Scientist: The target is a nucleotidyltransferase domain-containing protein, possibly just one domain of it: MKALEEEGKEELIEISKRALEKIGERLGIDYAIIFGSAVRGAVTAESDVDFGVKFKEIGKSTDLLKKIAGIKDAVEEKLKRDVDIVIMNGASLGLCYEIFSEGEVVFISNEERFFEEKIKVVTLYLDFKYYLERHWEEKMEKVLYGE
The starting binder is a 126-residue nanobody, numbered sequentially along the chain: QVQLVESGGGLVQAGDSLRLSCAASGRTYRLYGMAWFRQAPGKEREFVAAILLFGDDTYYADSVRGRFTISKDNAKNTVNLRMNSLKSEDTAIYYCAATRDPRVALSTDPGDYQYWGQGTQVTVSS

Structure prediction before any mutation:
């Protein structure tokens, strides 16, 4: 049972890579990352598959919607599953960090640009997390000790 | 797993203004568009306005164009409907809806929306 579930995850990743290989450059994808419950836990027939997609350029909303629909069509045809596309351009720092830390890369157009972006997001998130933890400690000191 | 909650309905006089809000929670990153629909007693649900969640594109039913404005606040995960110059025929339950399908963002067809709120009553008296 567990061996079949792990094989299902790796199969989803490999099929996703093949689906995006033919269209990624044409649709202006900078990178794409599979994530969510299908990557975290047991894969079932009812599991949704999530992709974080960064586009090289956002452009007009109607053009972006066509690109997203094209990715969805290509991947769903091969995976035989409903998928969700998360636009990473302009997504929150926390969501981007979650995708980078928990997901698996399935398309990269430029490795240097990808690693620069990942490092930037991770560094900013960890700095932000440190600031919040420090601020919380100072707030608790004021509550407890009146400073 | 997306929940939508409307607020801001009430009783107003013809000519008044009212602002409805729709708060989205859960996995909102799955959504591409949100819309307002309304349903008067004994009538079918009709489209009011729609907005894309990652751009500024909007679309309005002819009956409300120029009087209603749909807008969003990404920081609060809310979509708002500002209703000006209200008429008695605007009396209805107003529903917020959202779609996870990019092919039909801004659709006027209620069947293209997977998530719905419970509705908020707007009553416009003469």
């Amino acid at each position: 049972m567990k061996a079949l579930e792990e094989e299902g995850k790796e199969e989803l990743i490999e099929i996703s890579k093949r689906a995006l290989e033919k269209i990624g450059e044409r649709l202006g994808i900078d990178y794409a990352i599979i994530f969510g419950s299908a990557v975290r836990g047991a894969v079932t027939a009812e599991s949704d598959v999530d992709f974080g997609v960064k586009f090289k350029e956002i452009g007009k909303s109607t053009d972006l919607l066509k690109k997203i629909a094209g990715i969805k069509d290509a991947v769903e045809e091969k995976l035989k599953r409903d998928v969700d596309i998360v636009i990473m351009n302009g997504a929150s720092l926390g969501l981007c960090y979650e995708i980078f830390s928990e997901g698996e890369v399935v398309f990269i157009s430029n490795e240097e640009r990808f690693f620069e972006e990942k490092i930037k997001v991770v560094t900013l998130y960890l700095d932000f997390k440190y600031y919040l933890e420090r601020h919380w400690e100072e707030k608790m000191e004021k509550v407890l000790y009146g400073e | 797993q997306v929940q939508l909650v409307e607020s801001g309905g009430g009783l107003v006089q013809a000519g008044d203004s009212l602002r409805l809000s729709c708060a989205a929670s859960g996995r909102t990153y799955r959504l591409y568009g949100m819309a307002w629909f309304r349903q008067a007693p004994g009538k079918e649900r009709e489209f009011v306005a729609a907005i894309l969640l990652f751009g500024d594109d909007t679309y309005y039913a002819d009956s409300v164009r120029g009087r209603f404005t749909i807008s969003k606040d990404n920081a609060k995960n809310t979509v708002n409907l500002r209703m000006n110059s209200l008429k008695s025929e605007d009396t209805a339950i107003y529903y917020c809806a959202a779609t996870r399908d990019p092919r039909v963002a801004l659709s006027t067809d209620p069947g293209d929306y997977q998530y719905w709120g419970q509705g908020t009553q707007v009553t416009v008296s003469s």
Where does it sit?

Colleague: On a mixed surface of the target. Helices supply a greasy strip, including Leu64, Leu65, Ile68 and Ala69, with Lys72 and Asp73 at one end. Strands and a loop supply an acidic patch, Asp48, Asp50 and Asp84, beside nonpolar Val86 and Ile87. The binder's CDR1 and Arg100 of CDR3 face the acids, Phe54 of CDR2 packs on Ile87, and Pro102 and Arg103 of CDR3 meet the Lys72 end. Structures and binding effects alike are a prediction model's plausible guesses; nothing here has been measured.

Scientist: The first variant pairs D57N in CDR2 with R103E in CDR3. What happens?

Colleague: Predicted binding is greatly reduced, so the start stays the current lead. Binder Arg103 forms salt bridges with target Asp73 and Glu76, while Asp57 only grazes Ser61 and Thr62. With both mutations, the model no longer places the binder confidently. Glu103 would put a negative charge near two others, a likely reason, though the pair can't be separated.

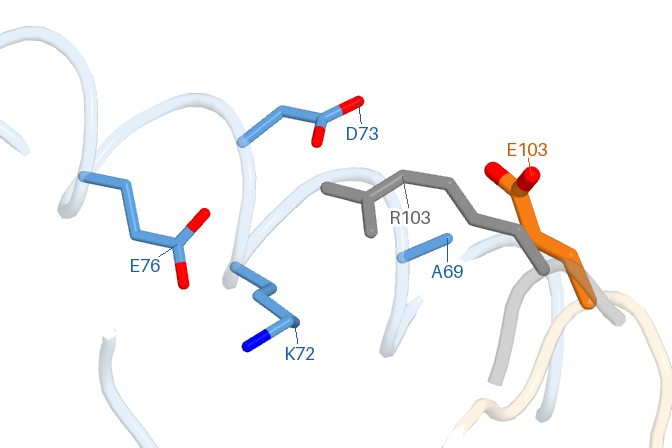
Close-up of R103E, with the old side chain gray, the new one orange, and target residues Ala69, Lys72, Asp73 and Glu76 blue. Only one of the repeated predictions is pictured each time, with dashes for its possible hydrogen bonds; the text counts only contacts that most of the models share.

Scientist: Next, Y29H in CDR1, alone?

Colleague: Predicted binding is essentially unchanged, and the mutation isn't kept. Tyr29 packs on target Phe35, Val86 and Leu95; His29 keeps only Val86. Histidine is smaller and more polar, which may explain the lost packing, but the model seems to tolerate that loss.

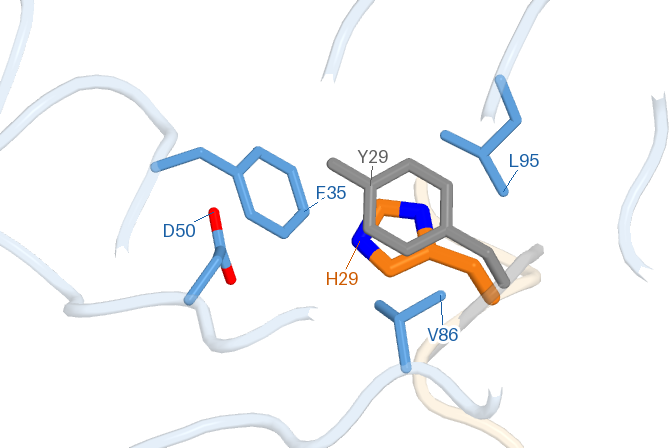
Close-up of Y29H, with target residues Phe35, Asp50, Val86 and Leu95.

Scientist: And R100K in CDR3?

Colleague: No real change in predicted binding; the current lead stands. Arg100 has salt bridges with target Asp82 and Asp84, and Lys100 retains the one with Asp84. Keeping the positive charge near these acids is probably what matters most here.

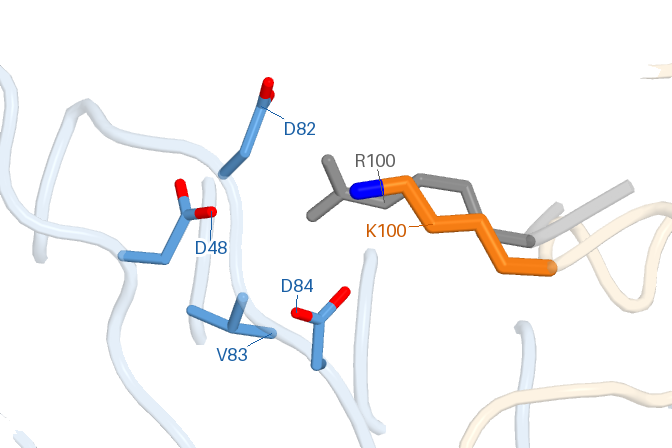
Close-up of R100K, with target residues Asp48, Asp82, Val83 and Asp84.

Scientist: What about R30Y, back in CDR1?

Colleague: It comes out level with the current lead in silico, and isn't carried forward. Arg30 bridges target Asp48, Asp50 and Asp84 and also packs on Asp84. Tyr30 has no charge to offer and keeps just the packing. The model apparently doesn't depend on a positive charge at position 30.

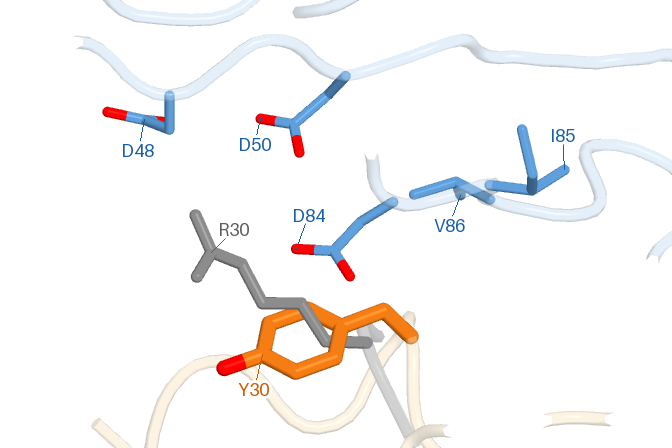
Close-up of R30Y, with target residues Asp48, Asp50, Asp84, Ile85 and Val86.

Scientist: Suppose position 30 becomes serine instead, R30S, together with L52I in CDR2?

Colleague: That variant is a better predicted binder and becomes the current lead. Ser30 gives up the three salt bridges but still packs on target Asp84, while binder Arg27 gains a salt bridge with that same aspartate. Ile52 packs on Leu65 as Leu52 did, and Pro102 now reaches Leu65 too. Perhaps the small serine leaves the acidic patch to Arg27, but the gain belongs to the pair.

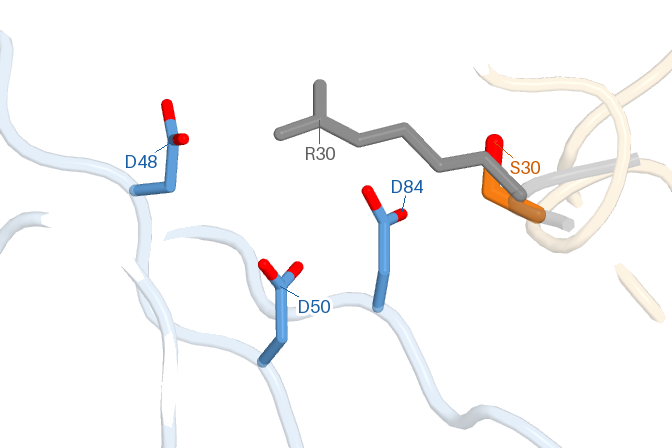
Close-up of R30S, with target residues Asp48, Asp50 and Asp84.

Scientist: On that lead, Y32F in CDR1 and F54G in CDR2?

Colleague: A large predicted loss; the pair is dropped. Tyr32 packs on target Leu65 and Ile68, and its side chain hydrogen-bonds to the backbone of Ile85. Phe54 packs on Leu64 and Ile87. The double variant has no reliable predicted placement. Phenylalanine lacks the hydroxyl for that hydrogen bond and glycine has no side chain to pack, so either change could hurt.

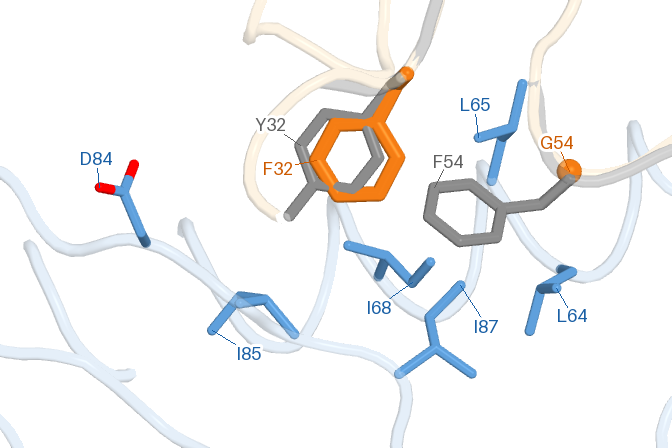
Close-up of Y32F and F54G, with target residues Leu64, Leu65, Ile68, Asp84, Ile85 and Ile87.

Scientist: Now two CDR3 mutations, R100S with P102F?

Colleague: Far less likely to bind, by the model, so the current lead remains. Arg100 bridges target Asp82 and Asp84, despite having Lys72's like charge nearby. Pro102 packs on Leu65, Ile68, Ala69 and Lys72. Afterwards the model can't settle on a pose. Serine removes the charge that R100K preserved, and phenylalanine is much bulkier than proline; the result doesn't say which counts more.

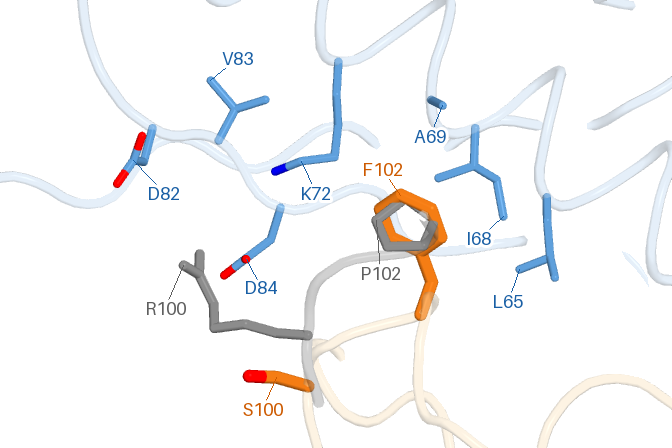
Close-up of R100S and P102F, with target residues Leu65, Ile68, Ala69, Lys72, Asp82, Val83 and Asp84.

Scientist: What if arginine returns at position 30, S30R, with G55S in CDR2?

Colleague: Predicted binding is about the same, and neither mutation is adopted. Arg30 regains a salt bridge with target Asp84, and Ser55 gains a hydrogen bond to Ser61. Meanwhile Arg27 loses its bridge to Asp84, Ile52 its packing on Leu65, and Pro102 its contact with Lys72. The new contacts may simply offset the lost ones.

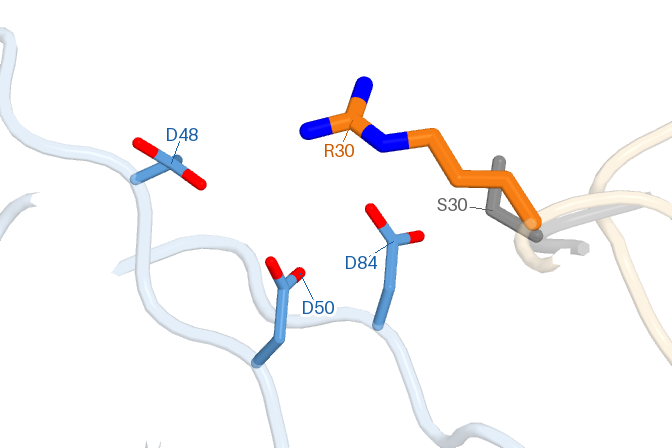
Close-up of S30R, with target residues Asp48, Asp50 and Asp84.

Scientist: And P102V by itself?

Colleague: It strongly underperforms in silico, and proline stays. Pro102 packs on target Leu65, Ile68, Ala69 and Lys72, whereas the valine variant gets no dependable pose. Valine is nonpolar too, so lost greasiness doesn't account for this. The contacts don't explain it further.

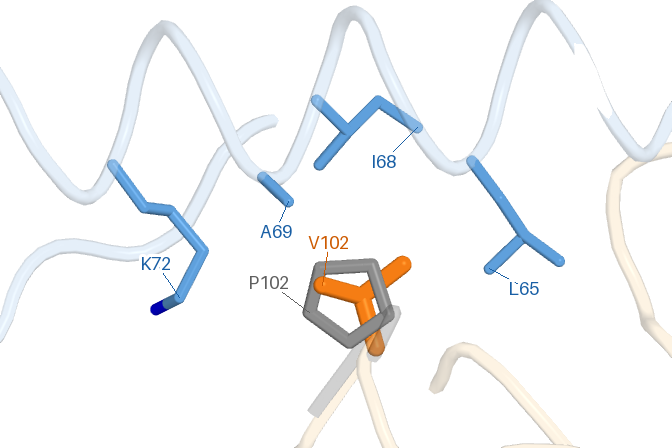
Close-up of P102V, with target residues Leu65, Ile68, Ala69 and Lys72.

Scientist: Next door, R103F?

Colleague: Much poorer as a predicted binder; the current lead holds. Arg103 has a salt bridge with target Asp73, and phenylalanine, being uncharged, cannot form one. The model loses confidence in the whole arrangement, probably because that charge pairing is gone.

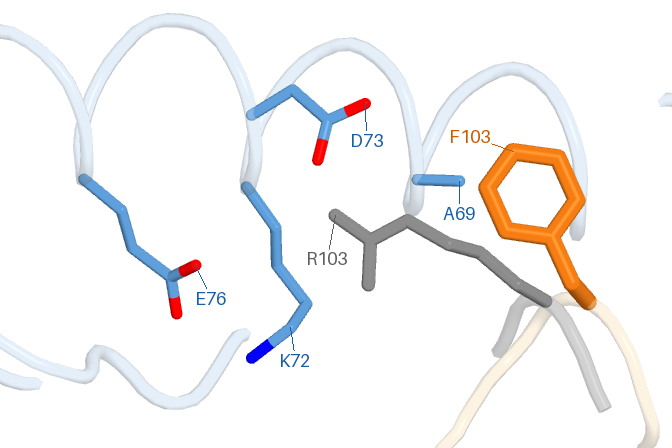
Close-up of R103F, with target residues Ala69, Lys72, Asp73 and Glu76.

Scientist: Then R103K, combined with G55A in CDR2?

Colleague: Predicted binding is improved, and this variant is the new current lead. Lys103 keeps the salt bridge with target Asp73 and adds packing on Ala69. Ala55 touches Ser61 only lightly, just as Gly55 did, and Ile52 loses its packing on Leu65. Lysine's retained charge suits Asp73, but the two mutations were never tried apart, so they share the gain.

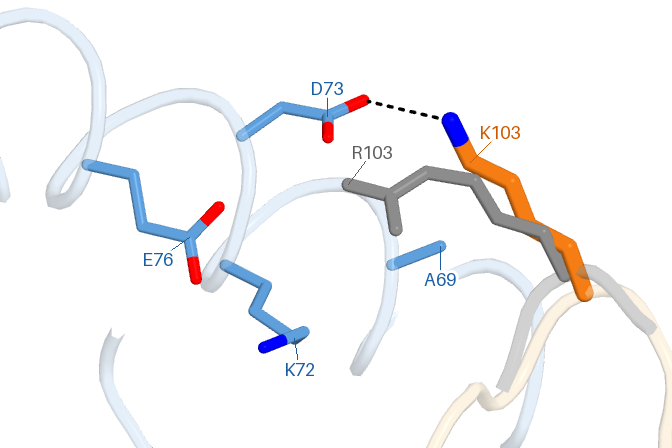
Close-up of R103K, with target residues Ala69, Lys72, Asp73 and Glu76.

Scientist: Y32L in CDR1 plus P102V in CDR3?

Colleague: A heavy predicted loss, and the lead is untouched. Tyr32 packs on target Leu65 and Ile68 and hydrogen-bonds to the backbone of Ile85; leucine can pack but can't make that hydrogen bond. Pro102 has its usual packing on the same helix. No trustworthy pose emerges. Since P102V alone already did badly on an earlier lead, this says little about Leu32.

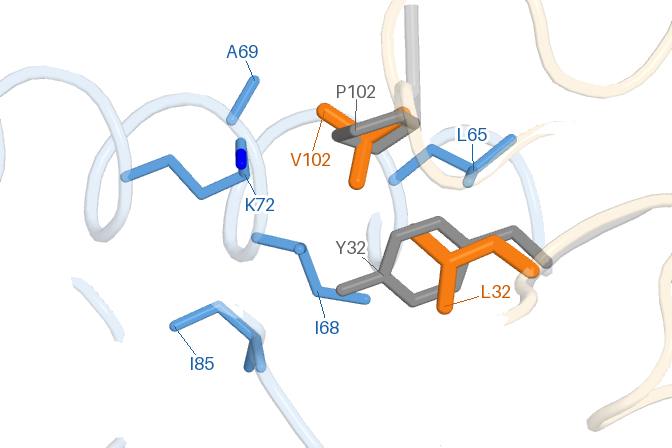
Close-up of Y32L and P102V, with target residues Leu65, Ile68, Ala69, Lys72 and Ile85.

Scientist: Further along CDR3, A105Y?

Colleague: This one outperforms the current lead in silico and replaces it. Ala105 packs on target Leu65; Tyr105 packs on both Leu65 and Thr62. Tyr32 also picks up packing on Ile87, though Arg100 gives up its bridge to Asp82. The larger aromatic ring likely covers more of the helix surface, and as a single mutation it earns the predicted gain itself.

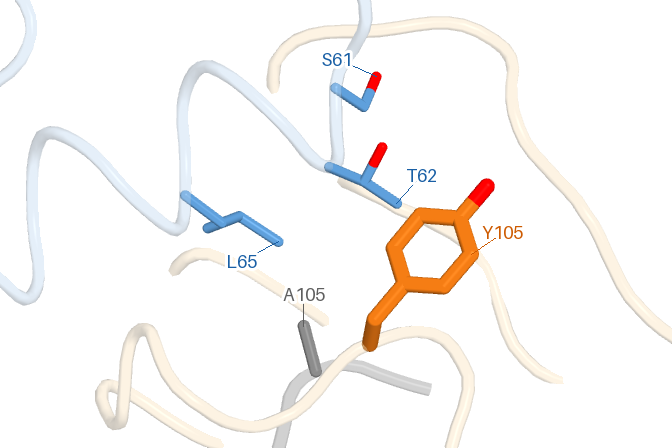
Close-up of A105Y, with target residues Ser61, Thr62 and Leu65.

Scientist: On the tyrosine lead, P102F with K103H?

Colleague: Predicted binding drops sharply, so both are rejected. Pro102 packs on target Ile68, Ala69 and Lys72, and Lys103 on Ala69. The changed loop can't be placed with confidence. Phenylalanine's bulk, or histidine's weaker positive character, could be to blame; the pair leaves that open.

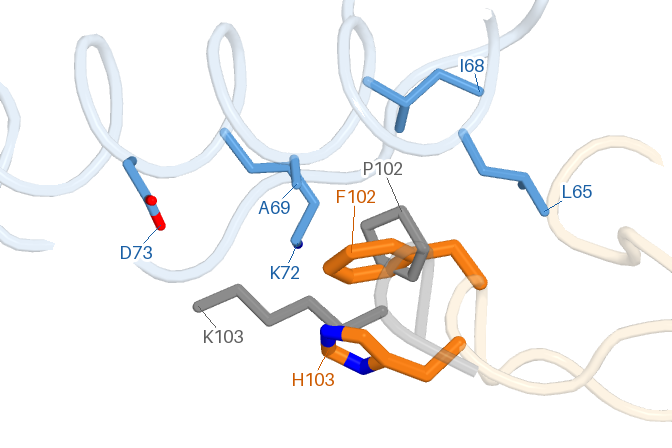
Close-up of P102F and K103H, with target residues Leu65, Ile68, Ala69, Lys72 and Asp73.

Scientist: S30F in CDR1 with F54Y in CDR2?

Colleague: Far worse by prediction, and not carried forward. Phe30 actually gains contacts, packing on target Asp50, Asp84, Ile85 and Val86 where Ser30 had only Asp84. But Phe54 packs on Ser61, Leu64, Leu65 and Ile87, and Tyr54 keeps only Ile87. Tyr32 loses Ile87 as well. Tyrosine's added polar hydroxyl may fit this greasy pocket poorly, though S30F could contribute.

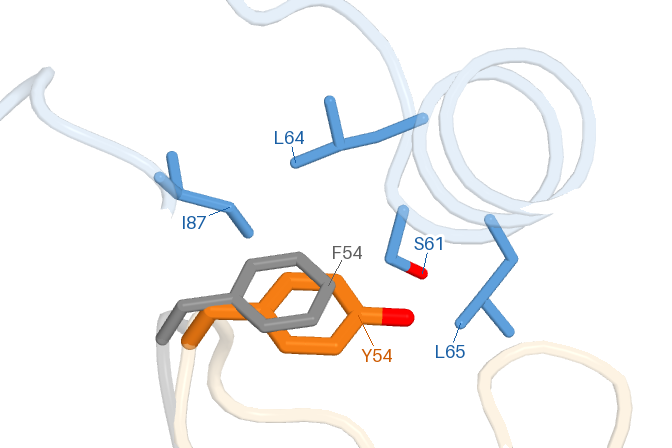
Close-up of F54Y, with target residues Ser61, Leu64, Leu65 and Ile87.

Scientist: And Y105D?

Colleague: It is a far poorer predicted binder, and Tyr105 stays. Tyr105 packs on target Thr62 and Leu65, while Asp105 merely brushes Thr62. Ile52 gains packing on Ser61 and Arg100 regains its bridge to Asp82, yet neither makes up for it. A small, charged side chain is a poor partner for nonpolar Leu65.

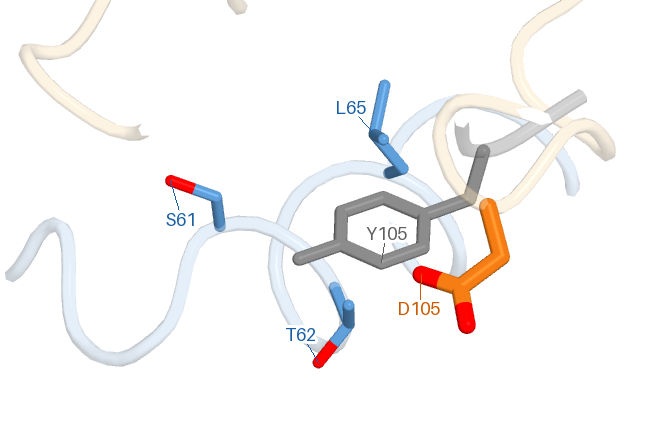
Close-up of Y105D, with target residues Ser61, Thr62 and Leu65.

Scientist: So which design finishes as the overall best?

Colleague: The one with A105Y, which also carries R30S, L52I, G55A and R103K. It is predicted to be a far better binder than the start, with a confidently modelled interface: QVQLVESGGGLVQAGDSLRLSCAASGRTYSLYGMAWFRQAPGKEREFVAAIILFADDTYYADSVRGRFTISKDNAKNTVNLRMNSLKSEDTAIYYCAATRDPKVYLSTDPGDYQYWGQGTQVTVSS

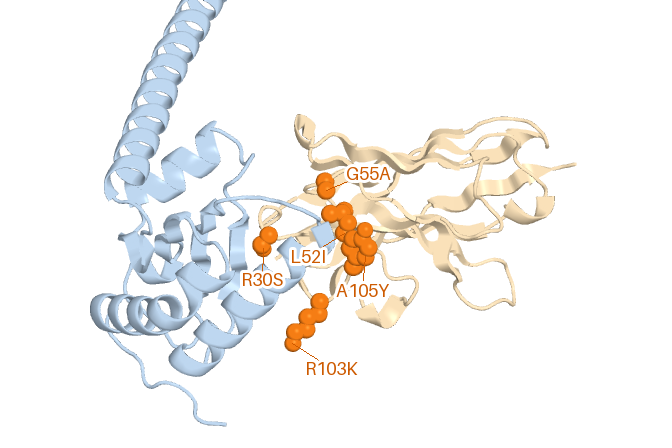
The whole final complex, target pale blue and binder pale orange, with the side chains that differ from the start as orange spheres.

Scientist: What does this target want from a binder, then?

Colleague: The predictions favor three things. First, nonpolar and aromatic packing on the helices: Phe54 over Leu64, Leu65 and Ile87, and Tyr105 over Thr62 and Leu65, where aspartate fails badly. Tyr32 adds packing and a hydrogen bond to Ile85's backbone, but its replacements were only tested alongside other mutations.

Second, positive charge opposite the acids. Position 100 accepts arginine or lysine near Asp84. Position 103 needs a positive side chain facing Asp73: phenylalanine alone is heavily penalized, glutamate fails in a pair, and lysine appears in an improved pair. Position 30 is freer, since arginine, tyrosine and serine are all tolerated while Arg27 can serve the acidic patch.

Third, leave Pro102 alone. Valine there does badly by itself, and phenylalanine fails in both pairs that include it. Position 29 is more forgiving, as histidine changes little. So avoid removing charge near Asp73, placing charge against Leu65, or replacing that proline. Serine at 30, isoleucine at 52 and alanine at 55 arrived in improved pairs, so their separate worth remains uncertain.